# Reshaping a nanobody against a retrotransposon gag domain

The starting design was a 115-residue nanobody set against a largely helical surface of a retrotransposon gag domain-containing protein from Austropuccinia psidii MF-1.

Target sequence: MKAPECLDGTQPFKVRNFIQSCQLIFHNDPEKFSQDRNKVLYATSFLIDRTAKWIEPYLSNLTNQDPNYLLNSWKLFQSQLSTSFGDPNEVRKAEEELDSLRMEEGGHVSLYISFFRSLVS

Starting nanobody: QVQLVESGGGLVQAGGSLRLSCAASGFTFDPLLMAWYRQAPGKEREWVAAIFVPRGRIKYADSVKGRFTISRDNAKNTVYLQMNSLKPEDTAVYYCYVISDRDYWGQGTQVTVSA

The two are predicted to dock like this:
Amino acid sequence: MKAPECLDGTQPFKVRNFIQSCQLIFHNDPEKFSQDRNKVLYATSFLIDRTAKWIEPYLSNLTNQDPNYLLNSWKLFQSQLSTSFGDPNEVRKAEEELDSLRMEEGGHVSLYISFFRSLVS
Amino acid sequence: QVQLVESGGGLVQAGGSLRLSCAASGFTFDPLLMAWYRQAPGKEREWVAAIFVPRGRIKYADSVKGRFTISRDNAKNTVYLQMNSLKPEDTAVYYCYVISDRDYWGQGTQVTVSA
């Protein structure tokens, strides 16, 4: 299984590919990656330059158990990595799709799941 | 199951050196992180150095940069901490910490640096 390319934070289009590469790795070893903290730790190994500086403050508190701590949530890690280094157009398009769902009706759950998978996969 | 065995602690004069070792054993050893922590009397346990194993990225606490070196022997599943230019404030119990399928802590080894 091919390891992700290192992510230096200078090419926003690579963030989605990085996340998807990580998720393939996690899928192929679900026991090792049963905890989100292990997913985030794996991903941090491939952060270099700007992204390495971004994550560095969190790496000194590896035993933090707060579920809202960046290292303890794969969803939070993906969201903040994408916001900080990703393509702002992808985030804006996702927000526009959510707003359209709100205007149609209360059938949010099914489309939220579809949208959420698209954003995090 | 993973077991961590630390060694190399002791008493040393300021300016001296010590090398700590942590040998890991178990049926499957596939770490994501190997690290050293320390705890001085009356203080909280603090991070010292770590290796993020998939790519071998190394990080040090500011208080030890340039004096301590963390390294790993992949063939022997052993992590080391070479401590040079030791100061009395380095006096602490030093703990090996490994993350793989779960978190593992060693028993600790005492390092005492006399003035």

Residues are numbered sequentially along each chain, without an antibody numbering scheme. The nanobody's CDR1 lay against target K32, F33, N38 and Y42, CDR2 covered the stretch from target L41 to F46 and reached E56 and L59, and CDR3 met target R37, N38, L41 and T63. All structures and binding outcomes here were computed, not measured. Every swap was in the nanobody, made on the best design so far and compared with it.

## Trial 1: P54T

P54 in CDR2 rested against target Y42, S45 and F46. With threonine there, predicted affinity was far lower, and the swap was dropped. No reliable binding pose emerged. Proline's ring probably both shaped the loop and suited the aromatic surface.

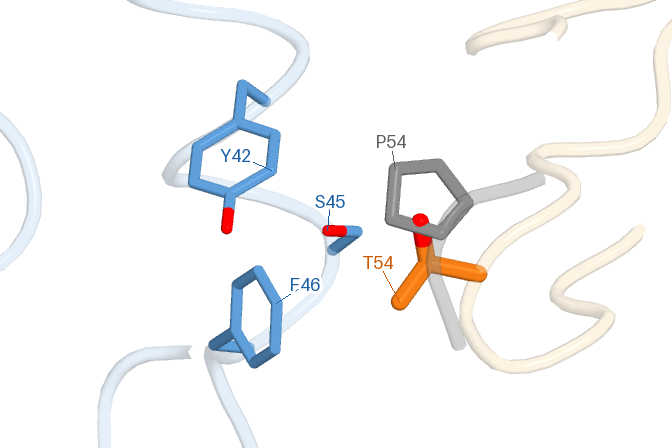
P54T beside target Y42, S45 and F46, with the old side chain gray, the new one orange and target residues blue. Dashes in these pictures mark polar contacts in a single prediction; the text follows the consensus of the predictions, so the two can differ.

## Trial 2: Y97N

Y97 in CDR3 leaned on target T63. The asparagine variant was predicted to bind more weakly and was set aside. N97 made no lasting contact, suggesting that a short polar side chain could not replace the ring.

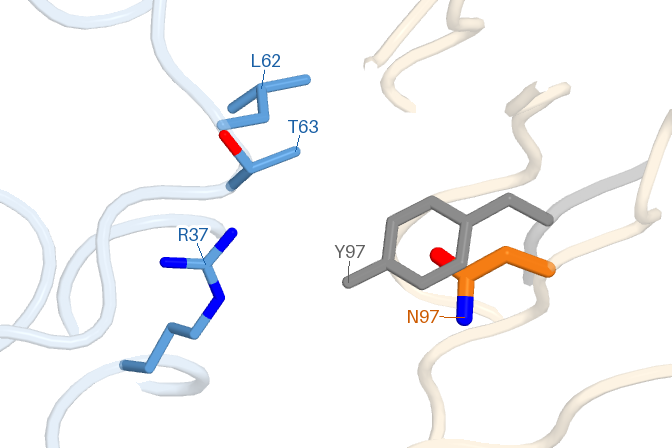
Y97N with target R37, L62 and T63.

## Trial 3: D30E

D30 in CDR1 formed a salt bridge with target K32, close to the like-charged target D29. Glutamate lowered predicted affinity and was not kept. E30 only grazed that lysine, so the same charge on a longer arm apparently fitted less well.

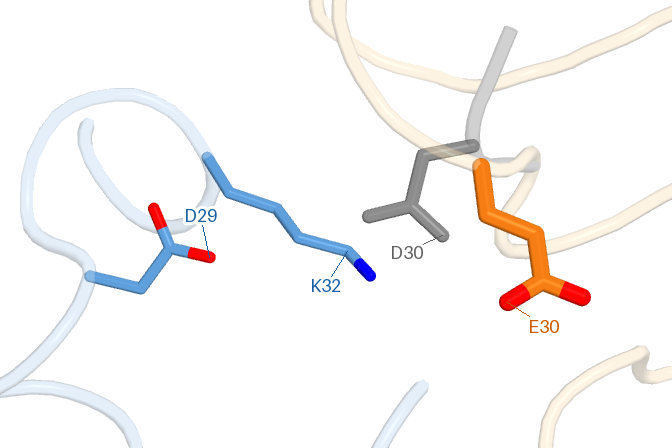
D30E with target D29 and K32.

## Trial 4: F52L and P54L

In CDR2, F52 touched target L41 and L59, while P54 met target Y42, S45 and F46. By the model, the double leucine variant was much less likely to bind, and it was discarded. It had no dependable pose, and this trial alone could not separate the swaps.

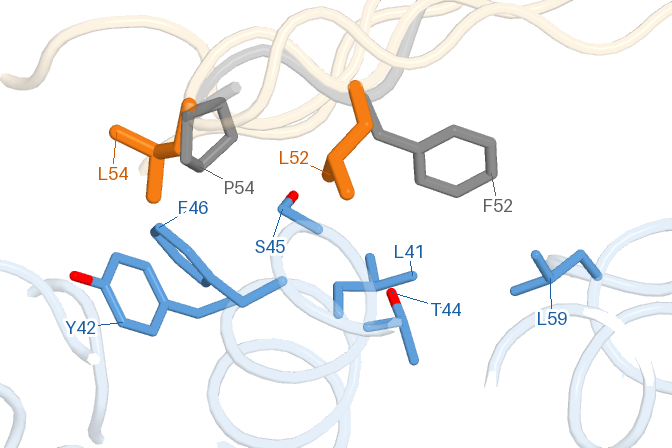
F52L and P54L, laid onto the earlier design's pose, with target L41, Y42, T44, S45, F46 and L59.

## Trial 5: R55I and D103T

R55 in CDR2 lay against target C6, S45 and F46, and D103 in CDR3 formed a salt bridge with target R37. Predicted affinity was far lower, so neither swap stayed. The complex could not be placed with confidence, and either lost side chain might have mattered.

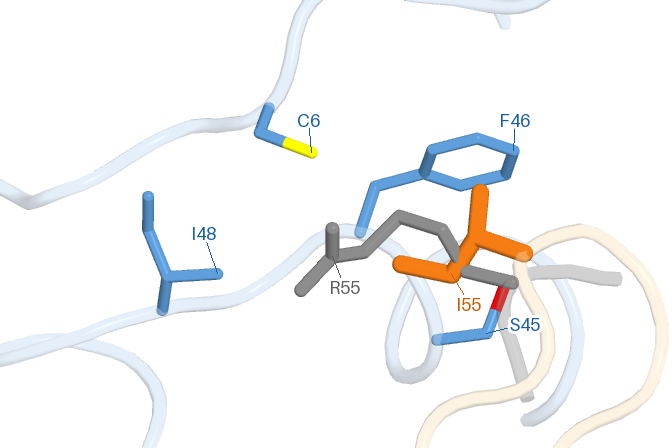
R55I with target C6, S45, F46 and I48.

## Trial 6: F52L

F52, the contact with target L41 and L59, was now swapped alone. Predicted affinity was essentially unchanged, and the starting design remained the best so far. L52 touched target L41, T44 and S45. The ring thus seemed dispensable, which pointed to P54L as the likely problem in trial 4.

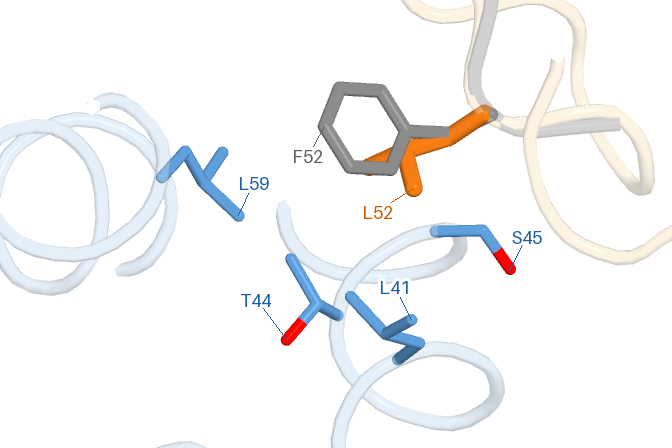
F52L with target L41, T44, S45 and L59.

## Trial 7: L32F

L32 in CDR1 sat among target K32, F33, N38 and Y42. The phenylalanine variant was predicted to bind about as tightly and was not adopted. F32 kept those neighbors and added target L41, but the nanobody's D30 lost its salt bridge, perhaps offsetting the extra packing.

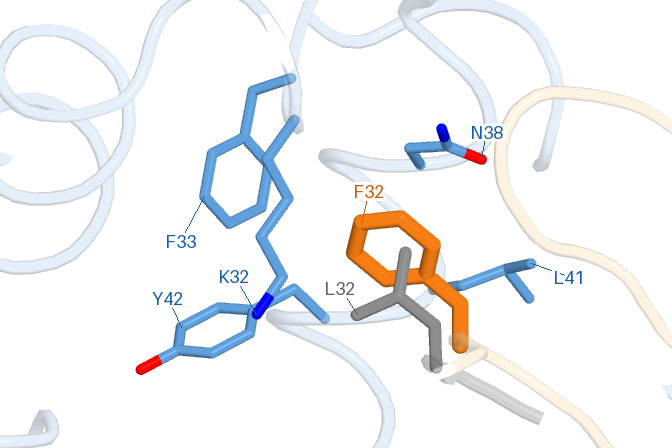
L32F with target K32, F33, N38, L41 and Y42.

## Trial 8: L32I and Y97F

L32 touched target K32, F33, N38 and Y42, and Y97 touched target T63. This pair was predicted to bind more tightly and became the best design so far. I32 met target K32, N38 and L41, while F97 held target T63 without a hydroxyl. The nanobody's F52 and R57 gained contact with target T44, though D30's salt bridge disappeared. Nonpolar packing may have improved, but neither swap could be credited alone.

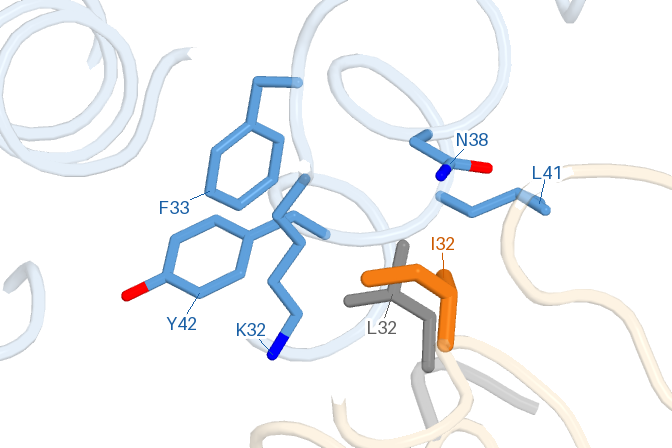
L32I with target K32, F33, N38, L41 and Y42.

## Trial 9: R57S

R57 in CDR2 hydrogen-bonded to the backbone of target T44 and A52, lay against both and S45, and formed a salt bridge with target E56. Serine raised predicted affinity and was carried forward. S57 hydrogen-bonded to the backbone of target S45, and the nanobody's K65 replaced its K59 as a partner for target E56. Nanobody I32 also gained target Y42, and L33 gained target L41. A smaller side chain may have let the surfaces settle together.

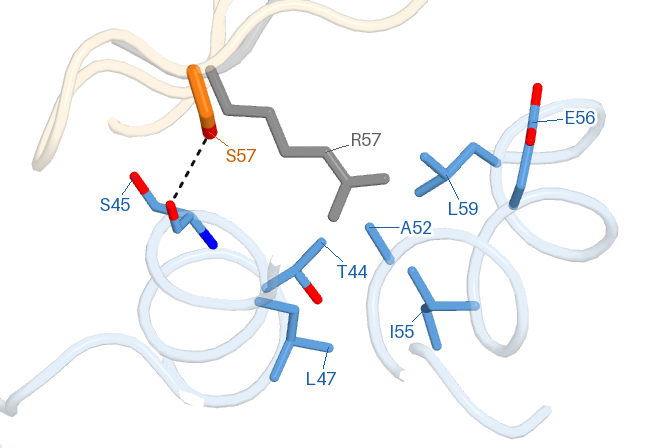
R57S with target T44, S45, L47, A52, I55, E56 and L59.

## Trial 10: F97S

F97 rested on target T63. With serine, the design was predicted to bind much more weakly, so phenylalanine stayed. S97 had no stable contact, the nanobody's L33 lost target L41 and L62, and its I99 lost target R37. As in trial 2, the ring seemed important, here perhaps also supporting nearby packing.

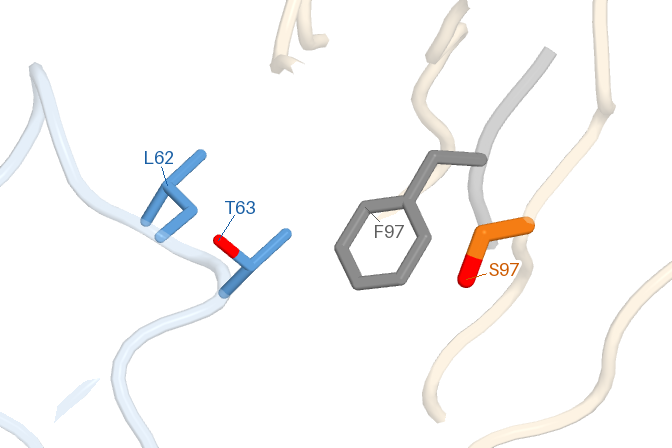
F97S with target L62 and T63.

## Trial 11: D30L

By now D30 only brushed target K32. Leucine made the design far less likely to bind, by the model, and was rejected. L30 brushed the same lysine, so the contacts did not explain the drop.

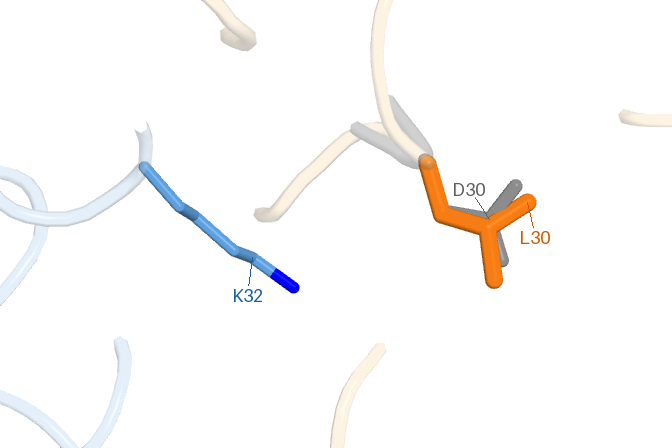
D30L with target K32.

## Trial 12: F52Y

F52 now nestled against target L41, T44, S45 and L59. Predicted affinity fell sharply with tyrosine, which was not retained. No trustworthy pose was found. The added hydroxyl may have been too bulky or polar for this partly nonpolar site.

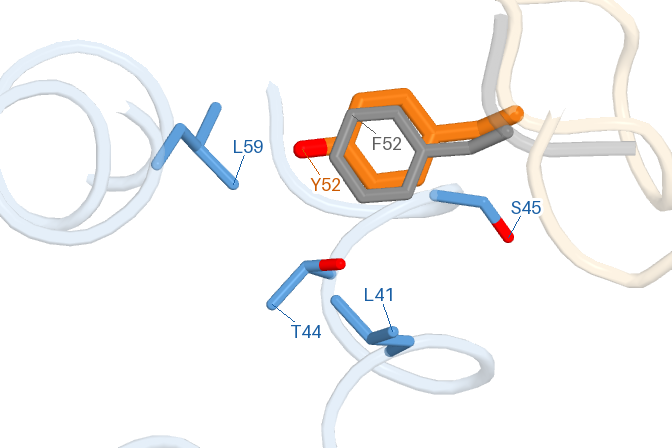
F52Y with target L41, T44, S45 and L59.

## Trial 13: F52Y and S100P

F52 touched target L41, T44, S45 and L59, and the backbone of S100 in CDR3 hydrogen-bonded to target N38. The variant was predicted to bind far more weakly and was dropped. Y52 lost target L41, while P100, lacking a backbone NH, only skimmed target K32 and N38. Since F52Y alone had already fared poorly, proline's share was unclear.

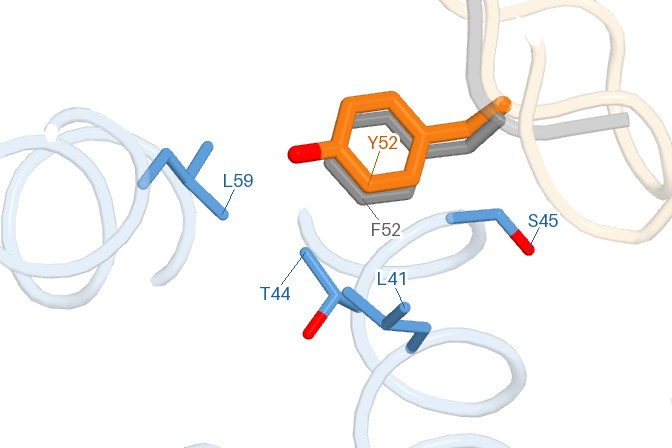
F52Y with target L41, T44, S45 and L59.

## Trial 14: I32G

I32 lay against target N38, L41 and Y42. Glycine gave a much lower predicted affinity, and isoleucine stayed. G32 scarcely reached target L41, and the nanobody's P54 and R55 lost contacts with target S45. Removing the side chain probably left a gap that leucine, phenylalanine or isoleucine could fill.

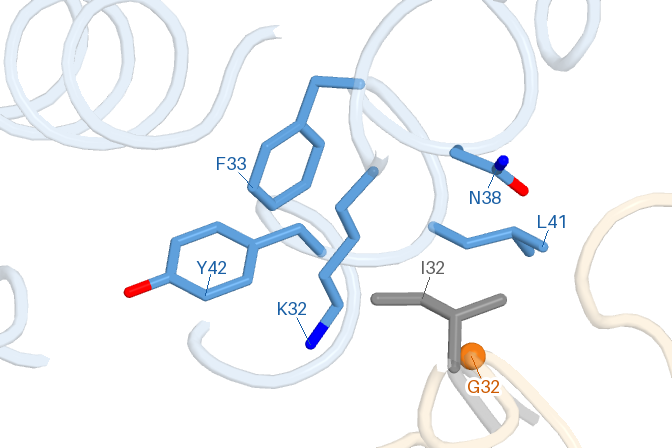
I32G with target K32, F33, N38, L41 and Y42.

## Trial 15: F52I

F52 still sat among target L41, T44, S45 and L59. The isoleucine variant was predicted to bind more tightly and became the best design so far. I52 kept all those neighbors and added a backbone hydrogen bond to target S45, although the nanobody's I99 lost target L41. Isoleucine branches nearer the backbone than leucine, which may have positioned the loop for that bond.

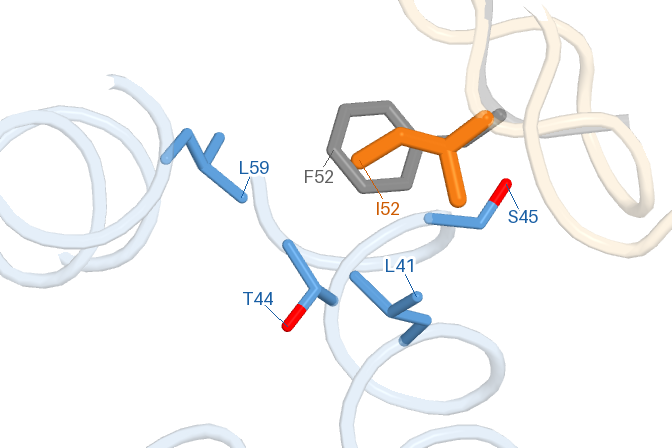
F52I with target L41, T44, S45 and L59.

## Trial 16: F29A and R55E

F29 in CDR1 touched target E31 and K32. R55 lay on target C6, S45 and F46 and hydrogen-bonded with S45. The model made this pair much less likely to bind, and it was discarded. A29 had no consistent contact, E55 lost target F46 and the hydrogen bonds, and the nanobody's I52, P54 and S57 each lost an interaction with target S45. CDR2's hold apparently loosened, though either swap could have contributed.

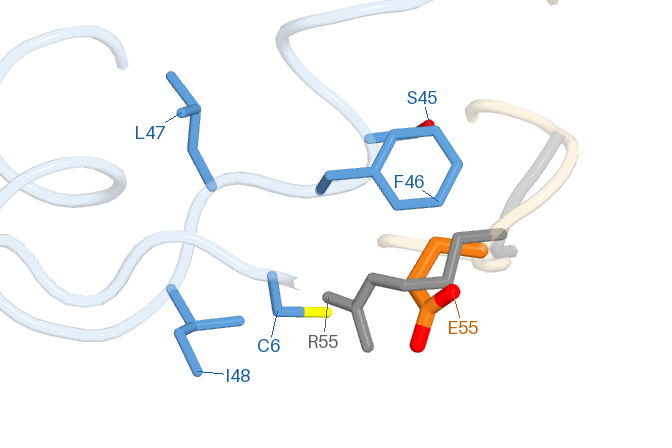
R55E with target C6, S45, F46, L47 and I48.

## Trial 17: D30E and R55I

D30 lightly touched target K32, while R55 met target C6, S45 and F46. Predicted affinity was far lower, and neither swap was kept. E30 remained marginal, and I55 lost target C6 and the hydrogen bonds with target S45. The nanobody's I52 and P54 also lost interactions with that serine. Arginine may have supported this network, but D30E had been unfavorable alone and could share the blame.

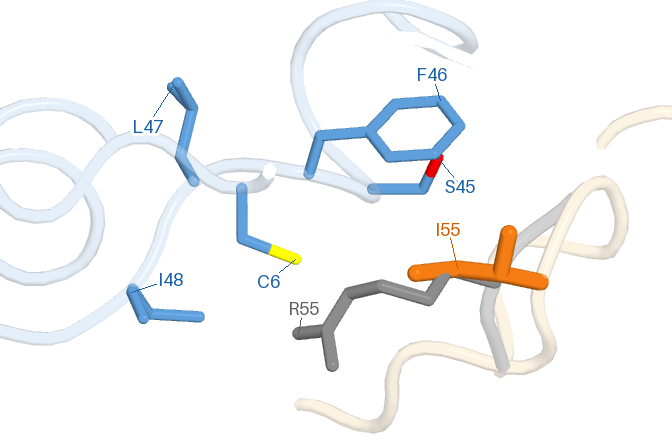
R55I with target C6, S45, F46, L47 and I48.

## The best design and what this target wants

The overall best came from trial 15 and carried L32I, F52I, R57S and Y97F. Its interface was modelled with confidence, and it was predicted to bind much more tightly than the start.

Final nanobody: QVQLVESGGGLVQAGGSLRLSCAASGFTFDPILMAWYRQAPGKEREWVAAIIVPRGSIKYADSVKGRFTISRDNAKNTVYLQMNSLKPEDTAVYYCFVISDRDYWGQGTQVTVSA

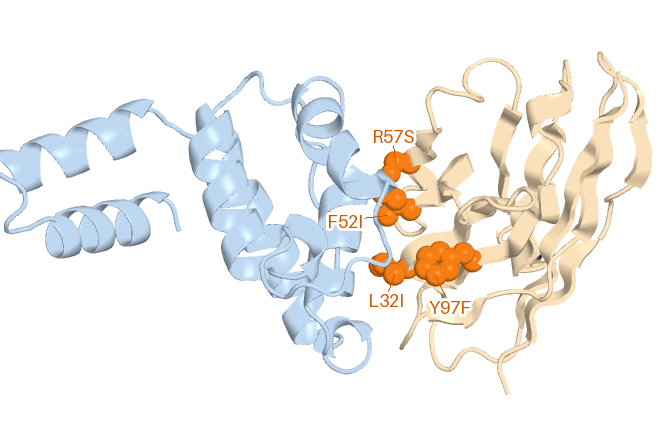
The whole final complex, with the target pale blue, the nanobody pale orange and side chains that differ from the start as orange spheres.

The predictions favored a CDR2 fitted closely around target S45. That meant isoleucine at nanobody position 52 against target L41 and L59, proline at 54 against target Y42 and F46, and a small hydrogen-bonding serine at 57. Arginine at 55 appeared worth keeping, although it was only ever swapped alongside another residue.

On either side, they favored a substantial nonpolar side chain at nanobody position 32, facing target N38, L41 and Y42, and an aromatic ring at 97, by target L62 and T63. Aspartate was preferred at 30. Salt bridges from nanobody K65 to target E56 and from nanobody D103 to target R37 completed the interface, but neither was tested alone.

The changes to avoid, by these predictions, were tyrosine at 52, loss of proline at 54, glycine at 32, small polar residues at 97, and glutamate or leucine at 30.